# Tuning an antibody against a DUF2007 protein

The target is a DUF2007 domain-containing protein from Methylocystaceae: MQEILRSNDAVLLSFVQATLTAEGVEHMVVDANMSVMQGSLGILAARVLVPDDQEARARRVLSESGIAHELRPPTP

The starting antibody Fv has heavy (HC) and light (LC) chains: VH: QVQLVQSGAEVKKPGSSVKVSCKASGGDFNKYIVSWVRQAPGQGLEWMGGIILANGFANYAQKFQGRVTITADESTSTAYMELSSLRSEDTAVYYCARPHLRLRYGKQIWGQGTMVTVSS VL: DIQMTQSPSTLSASVGDRVTITCRASRDIYKLLAWYQQKPGKAPKLLIYLASRLESGVPSRFSGSGSGTEFTLTISSLQPDDFATYYCQQLGYYLSWTFGGGTKVEIK

Co-folded model of the target and the binder:
């Protein structure tokens, strides 16, 4: 599993999940920490993970959706 | 061809609510967003909110937060915008637009507009 | 909150003129900008997306340029059909649109 994006922006996360689902790309969203209080803003980011063999496809789809700048650099 | 057809014009009294529908024909439901934009007479375009059709996630402009509700029904390919506590300044043409989730495609379609008149 | 500042608000021009409209964003929006044309009583029509990509069916006299915070729409040789109001729109955050104030292009 490769982490392609990390964010605490609910709109971005929902957009990413919907886009990957619509394109048939397997993914999972995991919380670096599960604790988010209503009315409290922490640095609690969700991580979007994809299978290793789908990373290139996921990155291409999301870049074509206008969010290339939100993606984490690929690991060497 | 894909079209967005909106419900008909409405005349409403202050304090009431209006619900405008936007029905799409064709296309993959999961690949689109529906966005709602209004335009008061002689004024510019004002975004109200939008919904991701794939998962029902809606987001609203801060100005309308608490008064606007946007929903969608996949079985009928229809999105809805409901605006409550209507005032005379809500008199406008209300448009739906359907951008694609993948911006590279362009191909954004618009409904014909729904005139909502708020008067006593 | 992203603010879009569009200029000029009104522009008088003659058929054949080169017309340029400017749009500025309050922060970096990369190339996530669209341009629309609207005529009275009609829905807006998408002209350009991703700052510079021409929508299908739009005449080649329309072009867009820019990235970051400053963008331009250019009509190389104004035609009678081009007298309309033009809006820029930022596409950032996918479910959050912001329009510029509009530029009305009128016959001189």
């Amino acid at each position: 599993m490769q982490e392609i994006l990390r964010s605490n922006d609910a709109v971005l996360l929902s957009f990413v999940q919907a886009t990957l689902t619509a394109e048939g790309v397997e993914h999972m969203v995991v919380d670096a920490n599960m604790s988010v209080m209503q009315g409290s803003l922490g640095i609690l980011a969700a991580r979007v993970l994809v299978p290793d063999d789908q990373e290139a496809r996921a990155r291409r789809v999301l870049s074509e959706s206008g969010i290339a700048h939100e993606l984490r650099p690929p690991t060497p | 061809q894909v079209q967005l057809v909106q419900s008909g014009a409405e005349v409403k009294k202050p304090g009431s609510s209006v619900k405008v529908s936007c029905k799409a024909s064709g296309g993959d439901f999961n690949k689109y967003i529906v966005s709602w934009v209004r335009q008061a007479p002689g004024q510019g375009l004002e975004w109200m909110g939008g919904i991701i059709l794939a998962n029902g996630f809606a987001n609203y402009a801060q100005k309308f937060q608490g008064r606007v509700t946007i929903t969608a029904d996949e079985s009928t390919s229809t999105a809805y915008m409901e605006l409550s506590s209507l005032r005379s300044e809500d008199t406008a043409v209300y448009y739906c637009a359907r951008p694609h989730l993948r911006l590279r495609y362009g191909k954004q379609i618009w409904g014909q507009g729904t005139m909502v008149t708020v008067s006593s | 909150d992203i603010q879009m500042t569009q200029s000029p608000s009104t522009l008088s021009a003659s058929v054949g003129d080169r017309v340029t409209i400017t749009c500025r964003a309050s922060r970096d929006i990369y190339k996530l900008l669209a341009w629309y044309q609207q005529k009275p009583g009609k829905a807006p029509k998408l002209l350009i997306y991703l700052a510079s990509r021409l929508e299908s069916g739009v005449p080649s006299r329309f072009s867009g340029s820019g990235s970051g915070t400053e963008f331009t729409l250019t009509i190389s040789s104004l035609q009678p059909d081009d007298f309309a109001t033009y809006y820029c729109q930022q596409l950032g955050y996918y479910l959050s649109w912001t329009f510029g104030g509009g530029t009305k292009v009128e016959i001189k």

Numbering is sequential along each chain, and residues without an HC or LC label belong to the target. The site is mostly helical, with hydrophobic V11, L12, F15, A18 and I67 alongside acidic D9, E23, E64 and E70. All structures and binding effects here are computed estimates, untested by experiment.

## HC K to Q at position 31; LC L to F at position 95

HC K31 forms a salt bridge with E23, and LC L95 grazes V11. How does the starting design respond?

Prediction: The modelled interaction gets weaker, and the mutant has no reliable pose. Lost charge or added bulk could be responsible.

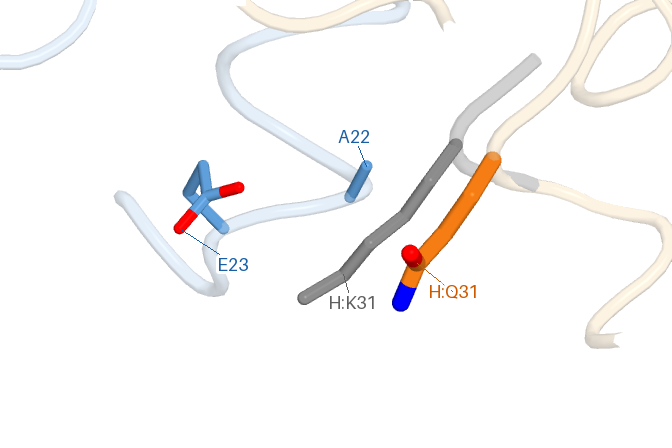
HC K to Q at position 31 near A22 and E23, with old side chains gray, new ones orange and target residues blue. Dashes in these pictures mark polar contacts in a single prediction; the description keeps to bonds found in a majority of the models.

## HC L to Q at position 101, R to N at 102

In CDR-H3, HC L101 rests on F15, while HC R102 lies against V61 and pairs with E23 and E64. What do neutral amides do here?

Prediction: The result is a loss, with no dependable pose. Amides probably replace neither the hydrophobic contact nor the charge pairing.

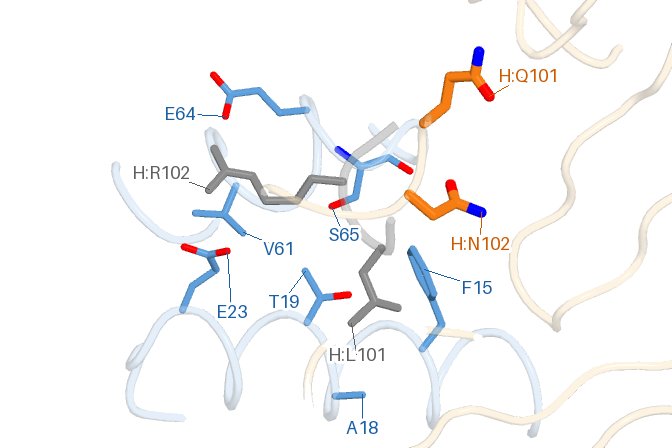
The mutations at HC 101 and 102, overlaid on the earlier pose near F15, E23 and E64.

## HC N to S at position 55, R to H at 102, L to R at 103; LC Y to R at 30

HC N55 hydrogen-bonds to S14, HC R102 pairs with E23 and E64, HC L103 contacts E64 and S65, and LC Y30 meets H69. What happens when the arginines are redistributed?

Prediction: This mutant is far inferior by the score, and its placement is uncertain. Arginines elsewhere may not substitute for HC R102.

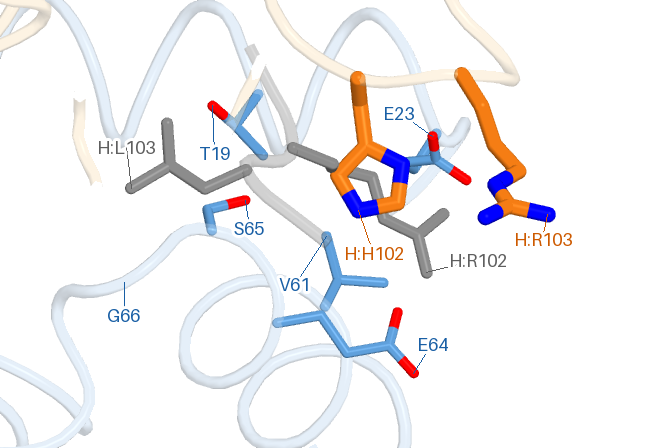
The mutations at HC 102 and 103 near E23, E64 and S65.

## HC A to M at position 54, Y to F at 105; LC Y to R at 93, L to I at 95

HC A54 sits on A18, and HC Y105 has no stable contact. LC Y93 brushes D9, and LC L95 brushes V11. How does this combination fare?

Prediction: A gain makes this the current lead. HC M54 spans A18, T21 and A22, and LC R93 forms a salt bridge with D9. HC F105 lightly touches E64, as LC I95 does V11 and F15. Wider packing and the new charge pair plausibly help, though neither is isolated.

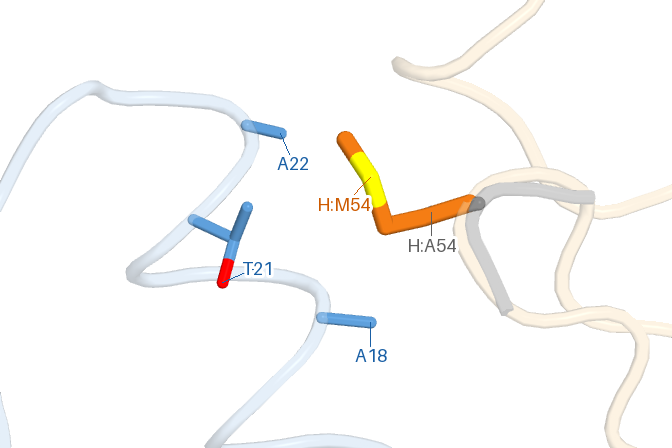
HC A to M at position 54 near A18, T21 and A22.

## HC L to I at position 101, R to D at 102

HC L101 contacts F15 and, through its backbone, S65. HC R102 pairs with E23 and E64. What follows from an isomer and a charge reversal?

Prediction: The modelled interaction becomes much weaker, without a trustworthy pose. Aspartate would likely repel both glutamates.

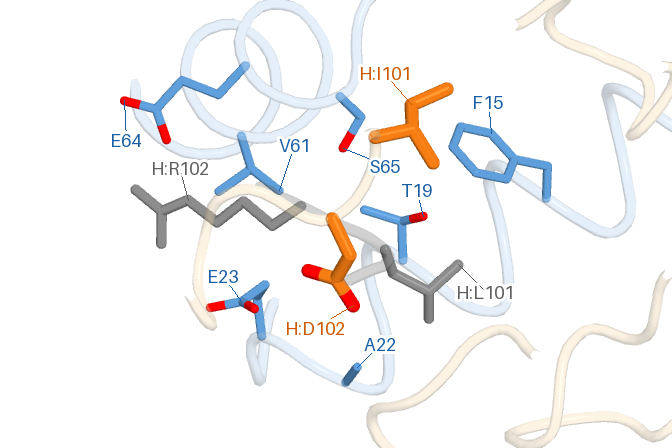
The mutations at HC 101 and 102, overlaid on the earlier pose near F15, E23 and E64.

## HC M to A at position 54, N to S at 55; LC Y to D at 30, L to W at 32

HC M54 covers A18, T21 and A22, and HC N55 bonds to S14. LC Y30 rests on H69, and LC L32 on G66. How do these size changes play out?

Prediction: The loss is large. HC A54 only skims A18 and A22, HC S55 trades the hydrogen bond for contact with A18, and LC D30 leaves H69. LC W32 stays on G66, while LC R93 switches from D9 to E70. Reduced packing probably contributes.

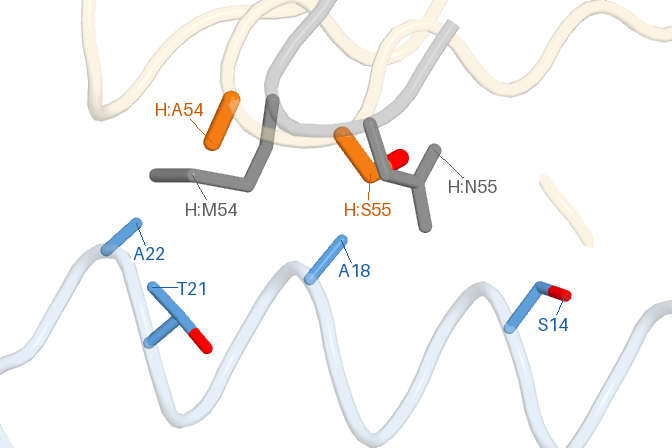
The mutations at HC 54 and 55 near S14, A18 and A22.

## LC E to Q at position 55

LC E55, in CDR-L2, has no lasting target contact. Does neutralizing it matter?

Prediction: The mutant is superior by the score and becomes the current lead. LC Q55 makes no stable contact either, so contacts do not explain the gain. Less negative charge may suit this acidic site.

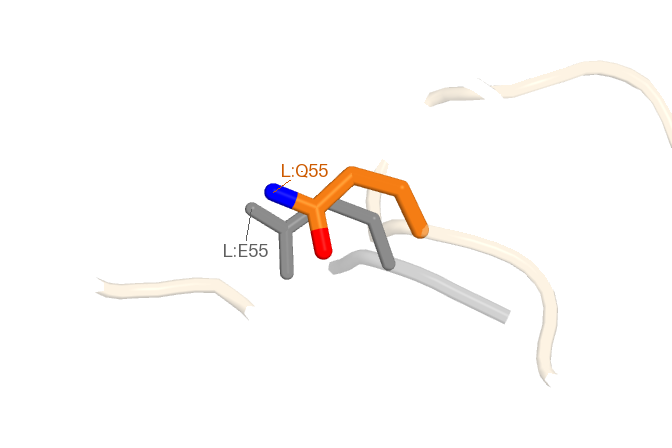
LC E to Q at position 55, with no target residue close enough to draw.

## HC K to A at position 31, F to I at 57; LC Y to D at 30, R to Y at 93

HC K31 now grazes A22 and E23, and HC F57 lies on V11 and S14. LC Y30 meets H69, and LC R93 pairs with D9. What is the net effect?

Prediction: Modelled binding gets much weaker. HC A31 and LC D30 lose contact, while HC I57 keeps its predecessor's partners. LC Y93 moves onto H69 and E70, HC M54 trades A22 for Q17, and LC Y94 gains a hydrogen bond to D9. The shift toward negative charge may outweigh the new contacts.

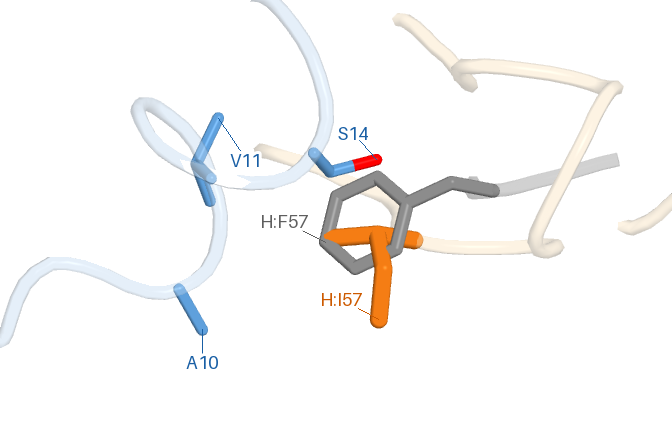
HC F to I at position 57 near A10, V11 and S14.

## HC K to N at position 31, I to V at 33, I to L at 52, L to P at 101

HC K31 skims A22 and E23, while HC I33, I52 and L101 all press on F15. What does reshaping this cluster do?

Prediction: A large loss follows, with no reliable pose. The fit around F15 may depend on side-chain shape, and proline could distort CDR-H3.

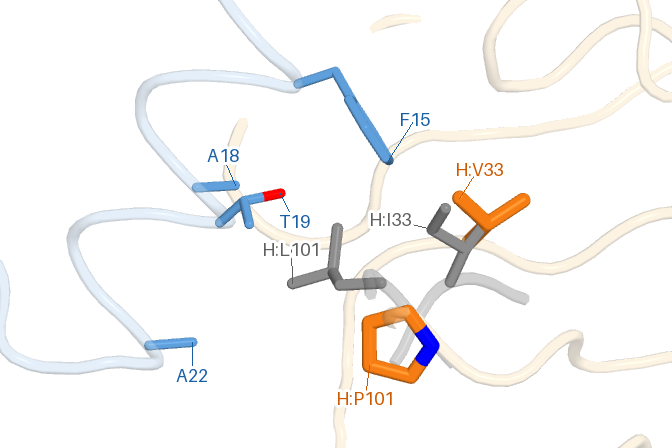
The mutations at HC 33 and 101 near F15 and A18.

## HC L to Y at position 101, R to I at 102, L to G at 103; LC R to L at 93

HC L101 touches F15 and A18, and HC L103 touches S65. HC R102 pairs with E23 and E64, and LC R93 with D9. How do uncharged replacements compare?

Prediction: They are far inferior by the score, leaving the pose unresolved. Removing salt bridges on both sides of the site is a likely cause.

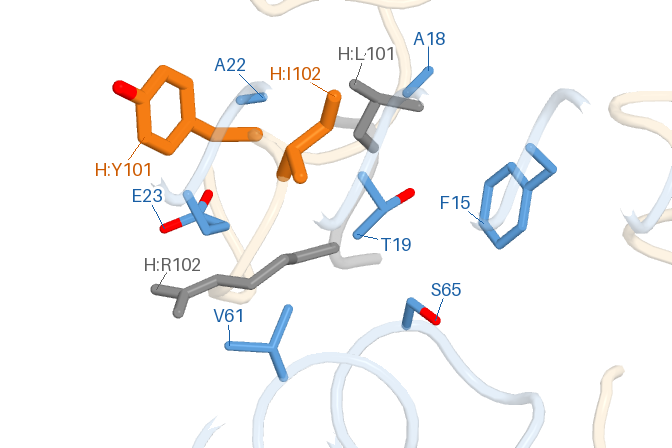
The mutations at HC 101 and 102, overlaid on the earlier pose near F15, E23 and V61.

## HC I to P at position 52, R to Y at 102, R to L at 104; LC Y to R at 94

HC I52 contacts S14 and F15. HC R102 and R104 both pair with E64, the former also with E23. LC Y94 covers V11, L12, F15 and I67 and hydrogen-bonds to E70. What comes of these exchanges?

Prediction: The modelled interaction weakens sharply, and no dependable pose emerges. Charge pairing and hydrophobic packing probably both suffer.

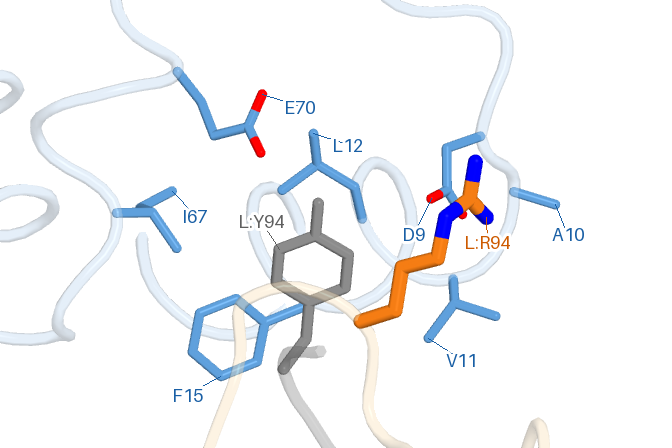
LC Y to R at position 94, overlaid on the earlier pose near L12, F15 and I67.

## HC L to H at position 103; LC G to Y at position 92

HC L103 rests on S65, and LC G92 has no steady partner. What do rings do at these positions?

Prediction: The modelled interaction gets stronger, and this becomes the current lead. LC Y92 lies against H69, LC Y94 gains a hydrogen bond to D9, and HC H103 just reaches E64. Added aromatic packing may be the benefit, though the mutations are not tested separately.

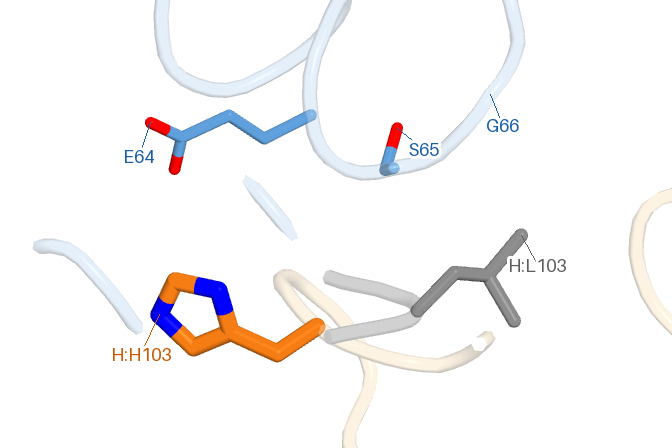
HC L to H at position 103 near E64, S65 and G66.

## HC K to A at position 31; LC R to Y at position 93

HC K31 now lies on A22, and LC R93 pairs with D9. What happens without these charges?

Prediction: This mutant is inferior by the score. HC A31 only brushes A22, LC Y93 has no stable contact, and LC Y94 loses its bond to D9. The missing salt bridge is a plausible reason, though reduced packing may contribute.

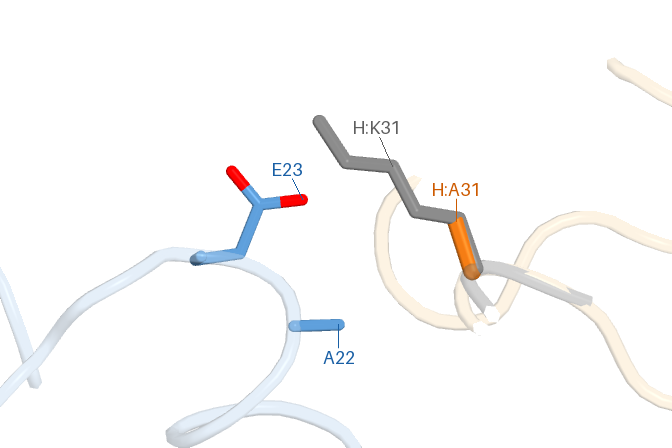
HC K to A at position 31 near A22 and E23.

## HC H to S at position 100; LC Y to K at position 94

HC H100 grazes E23. LC Y94 covers V11, L12, F15 and I67 and hydrogen-bonds to D9 and E70. How do serine and lysine compare?

Prediction: They bring a large loss. HC S100 loses contact, and LC K94 keeps L12, F15 and I67 but gives up V11 and the hydrogen bonds. Despite the nearby acids, this hydrophobic patch seems to prefer tyrosine.

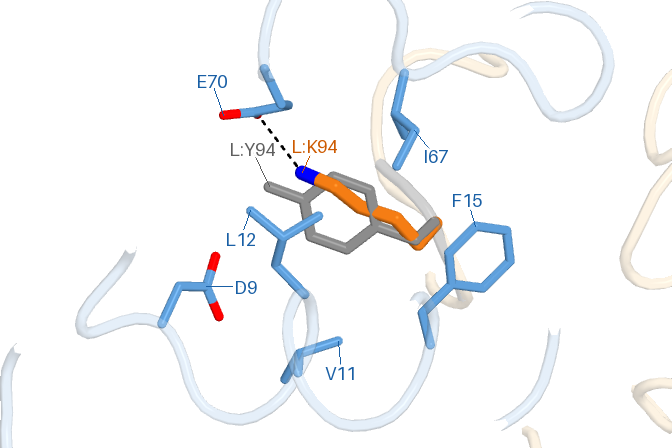
LC Y to K at position 94 near D9, F15 and E70.

## HC K to Y at position 31

HC K31 rests on A22. What does an aromatic side chain change?

Prediction: The modelled interaction is essentially unchanged, so the current lead stays. HC Y31 also rests on A22, while LC Y94 loses its bond to D9. Neither that bond nor the lysine's charge appears essential here.

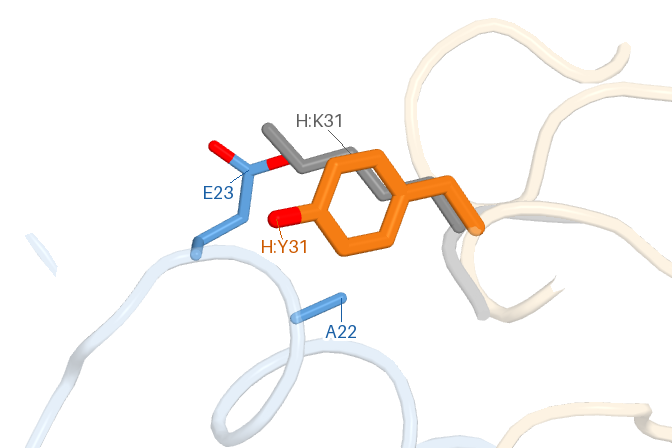
HC K to Y at position 31 near A22 and E23.

## What the predictions favor

The best design overall is far superior to the start by the score and has a confidently modelled interface: VH: QVQLVQSGAEVKKPGSSVKVSCKASGGDFNKYIVSWVRQAPGQGLEWMGGIILMNGFANYAQKFQGRVTITADESTSTAYMELSSLRSEDTAVYYCARPHLRHRFGKQIWGQGTMVTVSS VL: DIQMTQSPSTLSASVGDRVTITCRASRDIYKLLAWYQQKPGKAPKLLIYLASRLQSGVPSRFSGSGSGTEFTLTISSLQPDDFATYYCQQLYRYISWTFGGGTKVEIK

It carries forward HC M54, H103 and F105, and LC Q55, Y92, R93 and I95.

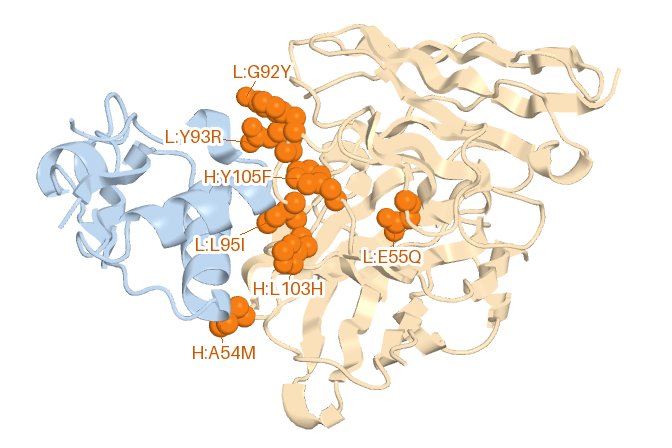
The final complex, with the target pale blue, the binder pale orange and side chains that differ from the start as orange spheres.

The predictions favor hydrophobic packing around F15, supplied by HC I33, I52 and L101 and by LC Y94, whose hydroxyl also reaches nearby acids. Around this center, they favor methionine at HC 54 over A18, T21 and A22, a hydrogen bond from HC N55 to S14, and tyrosines at LC 30 and 92 against H69.

The acidic edges appear to want arginine: HC R102 for E23 and E64, and LC R93 for D9. Every mutant replacing HC R102 loses a reliable pose, although each carries other mutations too. HC 31 accepts lysine or tyrosine, and LC 55 does better with glutamine than glutamate.

The models argue against adding acidic residues near this site, removing those arginines, reshaping the cluster around F15, or putting a charged side chain at LC 94.